Editing a minibinder against a bacterial glyoxalase

Target, a bacterial glyoxalase: MSIMGLSCIFPVPNIKKTEEFYVSKLEFRAVEYLECKEPHICLYKDNIEIILLQANTDKVLPNRKIYGYGYDAYLYTENQQLLEKKFVAKGIKIVKSLNMTDYQNKEFVIEDPDGRWLAFGLKVKN

Starting binder: MVDLRSLAERYGYRTLYMLLVENDDGEEYAVFMRLEPSSDGRGLVFVIVDIVPASDAFLARRRR

Modelled complex:
């Protein structure tokens, strides 16, 4: 038994609008499967895959709204400061500025167009 | 066979997760998961909601 990969699945109100954000602002590569039996878009960056699905509603809830806390994705990176600066320059909404957490990660958090929170960080040795 | 849109609708279009696995015979499976509050109330845990052959998951032709 071997693990081939892990994907986040994001149902979203407007699949093309969300795709545009991830491609243009976060530099993901998109592969569209809109003519398939199950229409979807696969977003790729490095070893990360996010699958977008068209939701039948204008209202989707991120994890923090459902559970009272939690990110929708955690993306590991060593260059948090440079990446946050790049995202600020692109006008991306930073919901938590780069900080040291109680669990000893150095991380920042952005909000995507649908209200989902993506953290970018790494554990820091004390 | 999983209908991924129906699965997403069933869980209120919340974020879901998929683990792609391969057995020793080279057969690929998709393991769909949701988050759920832990029984001790201290955090979130993954709960499997379906396991299907990867060919049935409509995602068999996608790239990683």
């Amino acid at each position: 038994m071997s693990i081939m990969g892990l994907s986040c699945i994001f149902p979203v109100p407007n699949i093309k609008k969300t795709e545009e954000f991830y491609v243009s602002k976060l530099e993901f590569r998109a592969v569209e499967y809109l003519e398939c039996k199950e229409p979807h878009i696969c977003l790729y960056k490095d070893n990360i895959e996010i699958i977008l699905l068209q939701a039948n509603t204008d209202k989707v809830l991120p994890n923090r709204k459902i559970y009272g806390y939690g990110y929708d994705a955690y993306l590991y990176t060593e260059n948090q400061q440079l990446l946050e600066k790049k995202f600020v320059a692109k006008g991306i909404k930073i919901v938590k500025s780069l900080n040291m957490t109680d669990y000893q990660n150095k991380e920042f958090v952005i909000e995507d167009p649908d209200g989902r929170w993506l953290a970018f960080g790494l554990k820091v040795k004390n | 066979m999983v209908d991924l849109r129906s699965l997403a609708e069933r869980y209120g279009y919340r974020t879901l997760y998929m683990l792609l696995v391969e057995n020793d015979d080279g057969e690929e499976y998709a393991v769909f998961m949701r988050l759920e509050p832990s029984s001790d109330g201290r955090g979130l845990v993954f709960v499997i909601v379906d396991i299907v052959p990867a060919s049935d998951a409509f995602l068999a032709r996608r790239r990683r």

All structures and binding outcomes here are computed, not measured.

1. Given the binder edits Arg14 to Leu and Thr15 to Leu, the variant is expected to bind far more weakly than the parent sequence, the best design so far. Arg14 lies against target Ile66 and hydrogen-bonds to target Tyr67, while Thr15 touches target Phe10 and bonds to target Asp72 and Arg116. Leucine side chains cannot form these bonds, a plausible cause, though the variant cannot be placed reliably. Both edits are dropped.

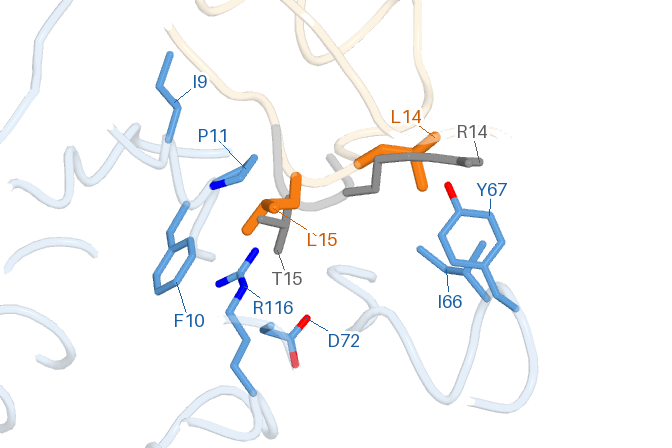
Arg14 to Leu and Thr15 to Leu, with old side chains gray, new ones orange, and target residues, including Phe10, Tyr67, Asp72 and Arg116, blue. Only one of the repeated predictions is pictured each time, with dashes for its possible hydrogen bonds; only those that persist from model to model count as bonds in the text.

2. According to the model, Leu20 to Glu with Phe58 to Gln leaves binding about the same. Glu20 stops packing against target Met4 but keeps the backbone hydrogen bonds to target Met4 and Gly5, which suggests that strand pairing matters more here. Gln58 gives up the contact with target Glu38. The parent sequence stays.

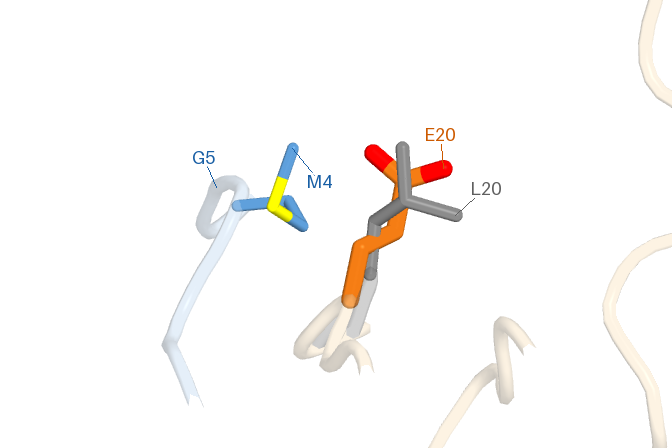
Leu20 to Glu beside target Met4 and Gly5.

3. Per the model, Leu20 to Arg with Asp24 to His probably leaves recognition intact. Arg20 keeps the backbone bonds, and its long side chain rests on target Met4 as leucine does. His24 loses the aspartate's hydrogen bond to the backbone of target Met1 at no evident cost. Neither edit is kept.

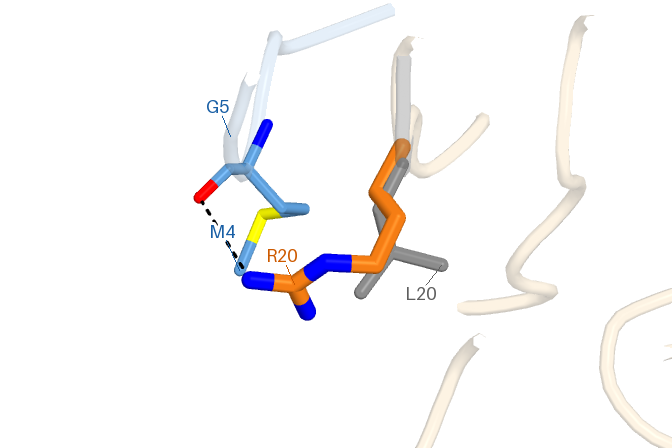
Leu20 to Arg beside target Met4 and Gly5.

4. The binder with Tyr17 to Glu and Arg63 to Val is predicted to match the parent sequence. Glu17 still touches target Cys8 but lacks the tyrosine's hydrogen bonds to target Asn63 and the Asp72 backbone. Val63 removes a positive charge near target Arg29, so a loss and a gain may cancel. The parent sequence stands.

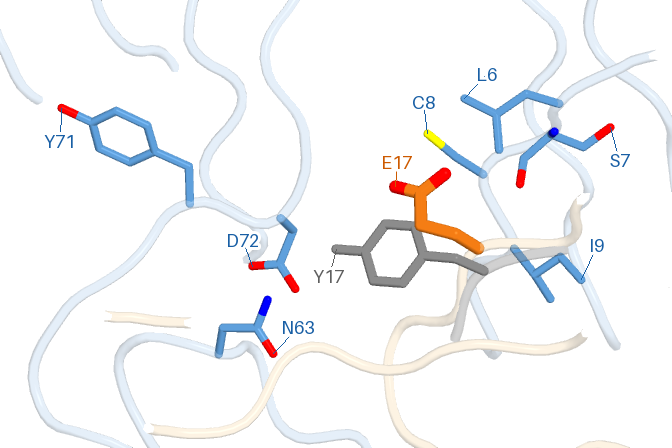
Tyr17 to Glu among target Cys8, Asn63 and Asp72.

5. With Val21 to Ile and Phe58 to Asn, predicted binding is preserved. Isoleucine, another branched hydrophobic residue, meets target Met1 from the binder's first strand as valine does. In the second helix, Asn58 only grazes target Glu38 and His40, again suggesting that the ring is dispensable. Neither edit carries forward.

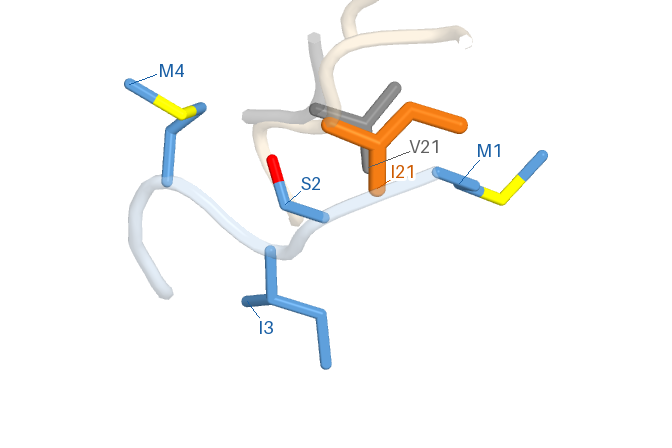
Val21 to Ile beside target Met1 through Met4.

6. The computed effect of Arg62 to Ala and Arg63 to Leu is neutral. In the binder's tail, Arg62 brushes target Tyr33 and Tyr44, and Arg63 sits near target Arg29. Neither replacement holds a contact, and removing the like-charge pairing brings no net gain. Both are set aside.

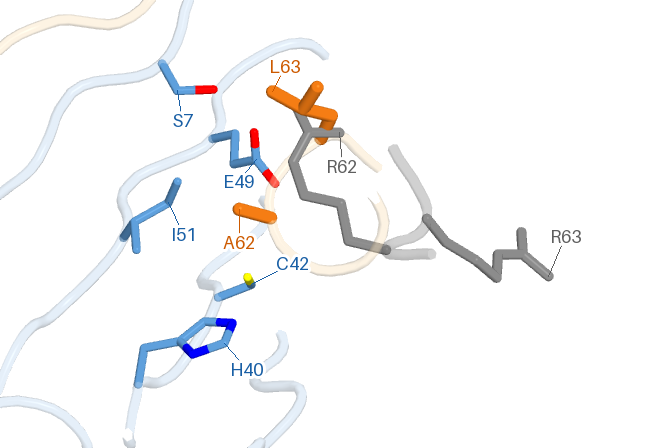
Arg62 to Ala and Arg63 to Leu, with the old binder overlaid on the new pose and target His40, Glu49 and Ile51 drawn.

7. Given Asp3 to Thr and Leu59 to Ala, the variant is expected to equal the parent sequence. Thr3 removes both a contact and a possible repulsion with target Glu38, while the short Ala59 no longer reaches target His40. These contacts appear secondary, and the parent sequence remains.

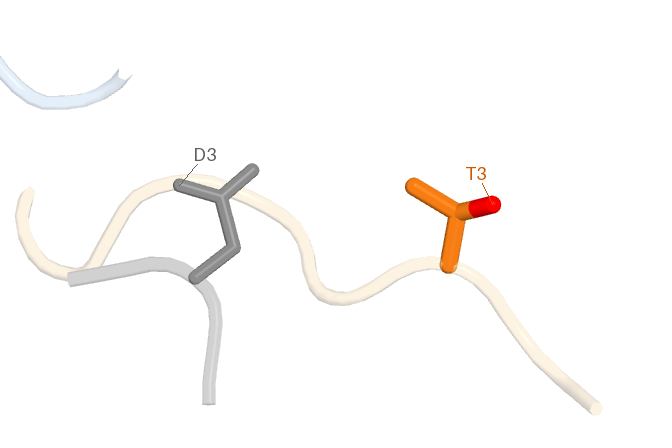
Asp3 to Thr, with the old binder overlaid on the new pose and no target residue near enough to draw.

8. According to the model, Tyr17 to Arg with Gly43 to Gln sharply decreases binding. In the parent sequence, Tyr17 bonds to target Asn63 and Asp72, and the Gly43 backbone to target Tyr69. The variant has no dependable placement. Since glutamate is tolerated at 17, losing tyrosine seems an insufficient explanation: arginine may fit poorly, or the loop may need glycine's flexibility. Both edits are rejected.

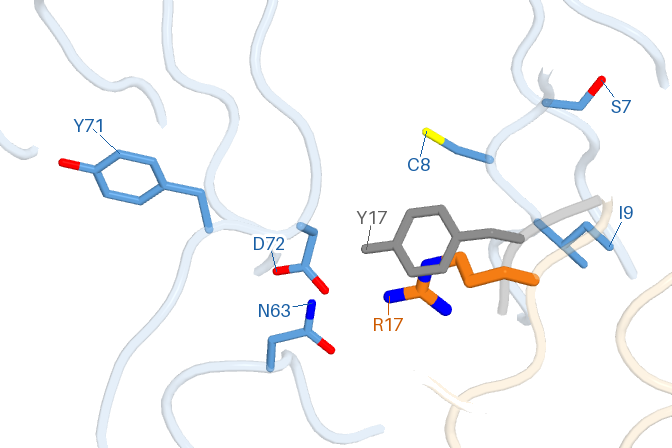
Tyr17 to Arg, overlaid on the earlier pose, near target Cys8, Asn63 and Asp72.

9. Per the model, Thr15 to Arg with Arg62 to Ile probably impairs recognition severely. No trustworthy complex emerges. Position 62 accepts alanine in round 6, so suspicion falls on position 15, where a long, positive side chain replaces a compact hydrogen-bonding partner of target Asp72 and Arg116. Neither edit survives.

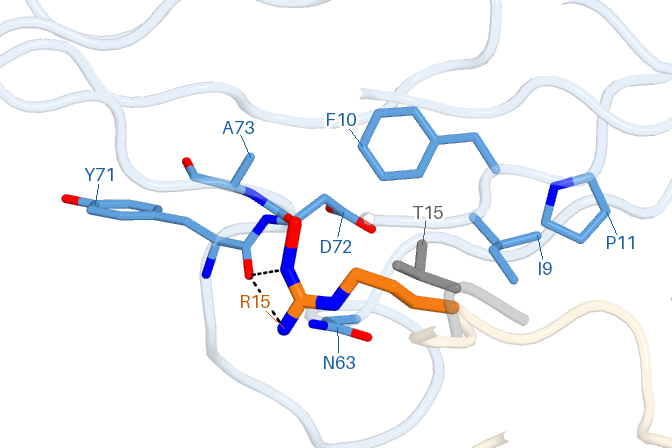
Thr15 to Arg near target Phe10, Asn63 and Asp72.

10. The binder with Met18 to Phe and Asp24 to Ile is predicted to underperform the parent sequence. Phe18 keeps its backbone pairing with target Ser7 and adds packing against target Ile9 and Ile51, while Ile24 loses the bond to target Met1. The ring may crowd the strand, or isoleucine may suit the loop poorly. Both are discarded.

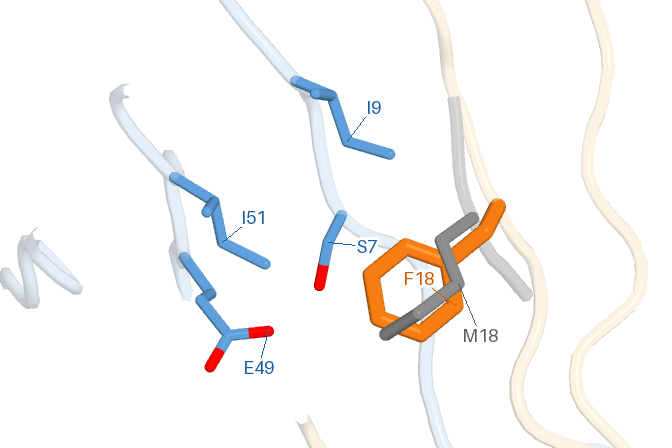
Met18 to Phe among target Ser7, Ile9, Glu49 and Ile51.

11. With Val21 to Tyr and Arg64 to Phe, modelled binding is preserved. Tyr21 retains the contact with target Met1, and the binder's last residue trades a glancing approach to target Arg29 for packing against target Met4. The added aromatic surface brings no apparent benefit, so the parent sequence stays.

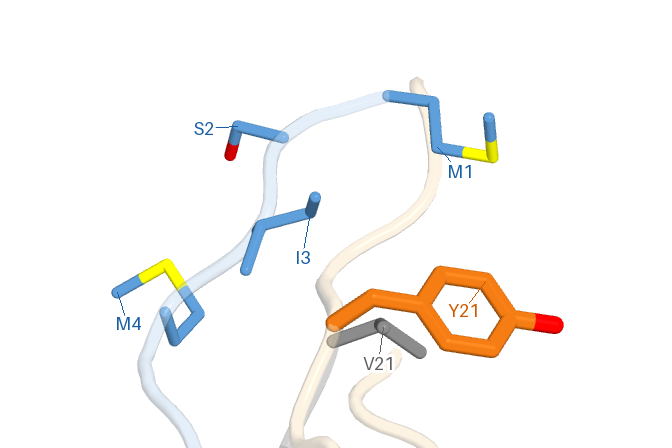
Val21 to Tyr beside target Met1 through Met4.

12. The predicted effect of Leu19 to Phe and Asp24 to Ile is detrimental. Phe19 touches target Ile3 and Leu6 just as leucine does, and Ile24 loses the bond to target Met1. Ile24 is common to this setback and round 10. Because histidine loses the same bond harmlessly, isoleucine's branching or hydrophobicity is the likelier problem, although the phenylalanines may contribute. Neither edit is kept.

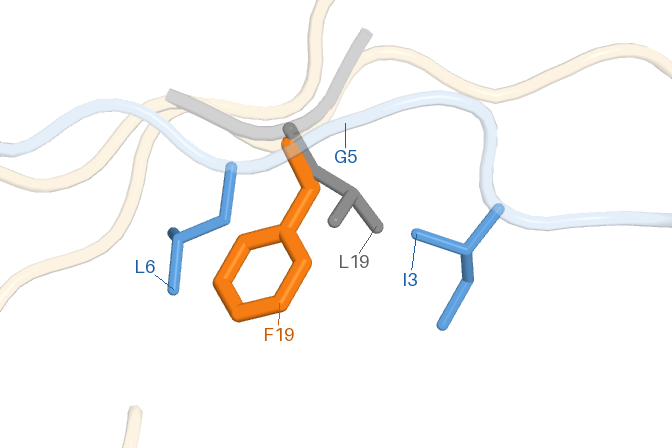
Leu19 to Phe beside target Ile3, Gly5 and Leu6.

13. Given Ala8 to Leu and Leu20 to Ser, binding is expected to equal that of the parent sequence. Leu8, in the first helix, firms up alanine's faint contact with target Pro11 and Leu53. Ser20 still pairs with target Met4 and Gly5, reinforcing the view that this position works through its backbone. The parent sequence is retained.

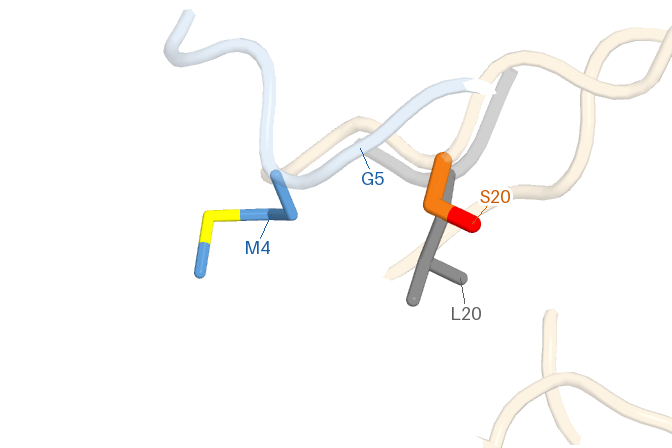
Leu20 to Ser beside target Met4 and Gly5.

14. According to the model, Glu22 to Ile with Arg64 to Leu leaves binding essentially unaffected. Ile22 keeps the backbone bond to target Ser2 and the contact with target Met4, and adds packing against that serine. Leu64 finds no lasting partner. Strand pairing again seems indifferent to the side chain, and neither edit advances.

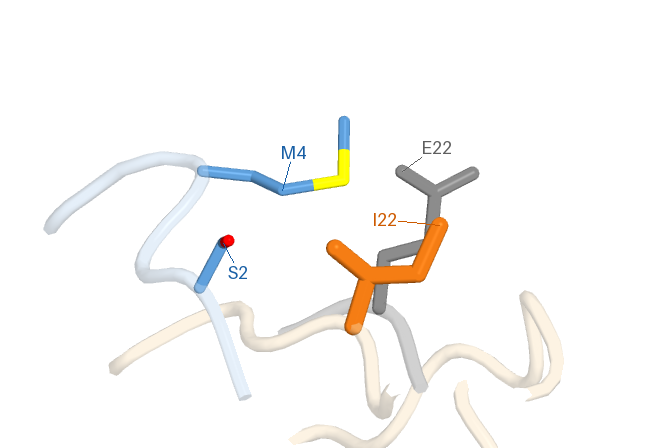
Glu22 to Ile beside target Ser2 and Met4.

15. Per the model, Pro37 to Arg with Ala60 to Phe probably enhances recognition. Pro37, in the second strand, rests against target Tyr67, whereas Arg37 hydrogen-bonds to that residue's backbone. Position 60 holds no stable target contact before or after. Elsewhere, binder Arg62 gains packing against target Tyr44, and binder Gly43 loses its bond to target Tyr69. The new hydrogen-bond donor is a plausible cause, but neither edit is tested alone. Both enter the parent sequence.

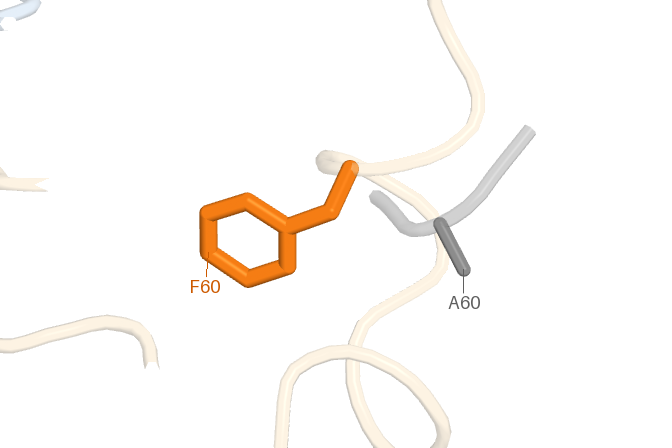
Ala60 to Phe, with no target residue near enough to draw.

16. The binder with Tyr13 to Val and Arg62 to Gly is predicted to underperform the new parent sequence. From its loop, Tyr13 spans target Pro11, Ala55, Asn56 and Thr57 and bonds to that asparagine. The smaller valine lies against target Thr57, Val60 and Leu61 instead. Gly62 forfeits packing and a hydrogen bond with target Tyr44. Either loss could matter, and both edits are dropped.

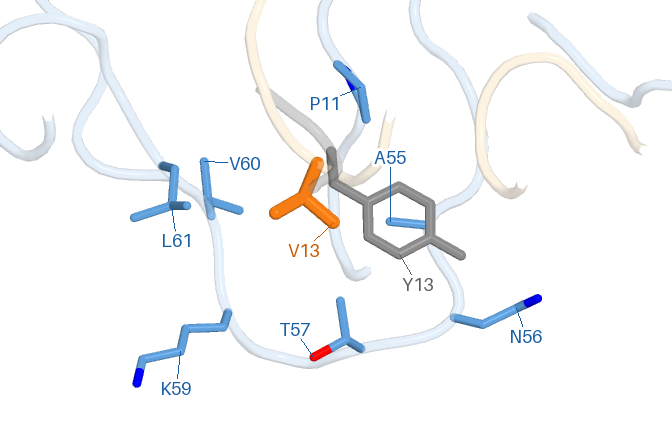
Tyr13 to Val among target Pro11, Ala55, Asn56, Thr57, Val60 and Leu61.

17. With Arg14 to Ser and Arg61 to Leu, predicted binding is enhanced. Ser14 gives up the bond to target Tyr67 and only skims target Ile66, while binder position 61 has no persistent contact either way. However, binder Tyr13 gains packing against target Val60 and a backbone bond with target Leu61, and binder Leu4 reaches target Ile9. A smaller residue at 14 may let the loop settle closer, though the two edits cannot be separated. Both are kept.

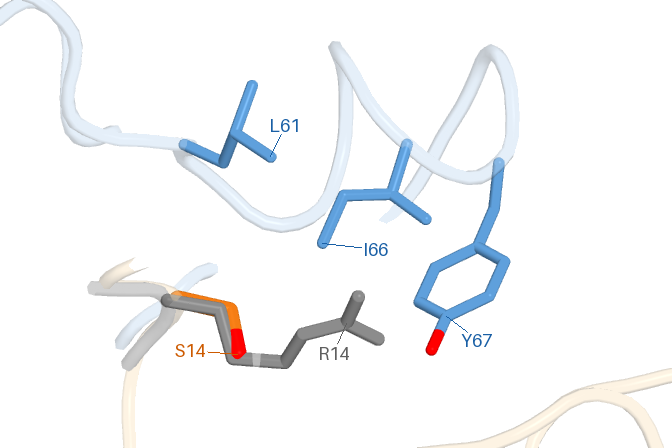
Arg14 to Ser near target Leu61, Ile66 and Tyr67.

The best design overall carries Arg14 to Ser, Pro37 to Arg, Ala60 to Phe and Arg61 to Leu: MVDLRSLAERYGYSTLYMLLVENDDGEEYAVFMRLERSSDGRGLVFVIVDIVPASDAFLFLRRR

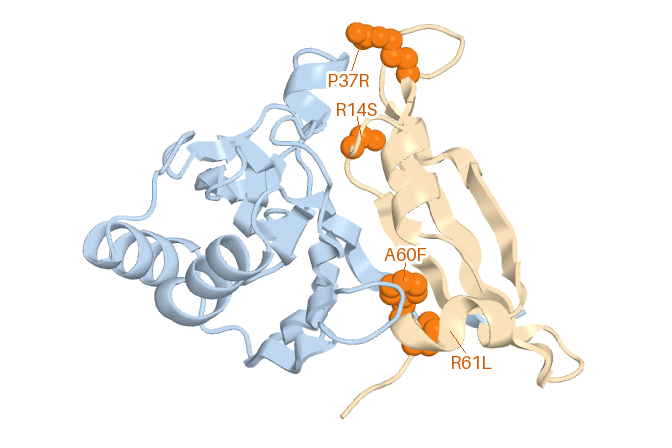
The final complex, with the target pale blue, the binder pale orange, and side chains that differ from the start as orange spheres.

The predictions favor a binder strand whose residues 16, 18, 20 and 22 pair with the target backbone between Ser2 and Ile9. Side chains at binder positions 20 to 22 can vary, and extra hydrophobic bulk there shows no benefit. In the preceding loop, the favored residues are an aromatic Tyr13, a small Ser14 and a compact, polar Thr15 bonded to target Asp72 and Arg116. Binder Arg37 supplies a hydrogen bond to the backbone of target Tyr67. Hydrophobic Phe60 and Leu61 in the binder accompany the gains, with Phe60 touching target Glu38 and His40 in the final model.

The predictions argue most strongly against leucine or arginine at binder position 15, and against Arg17 combined with Gln43. They also disfavor Val13 with Gly62, and Ile24 with phenylalanine at 18 or 19. Since every round pairs two edits, each preference for a single residue remains an inference.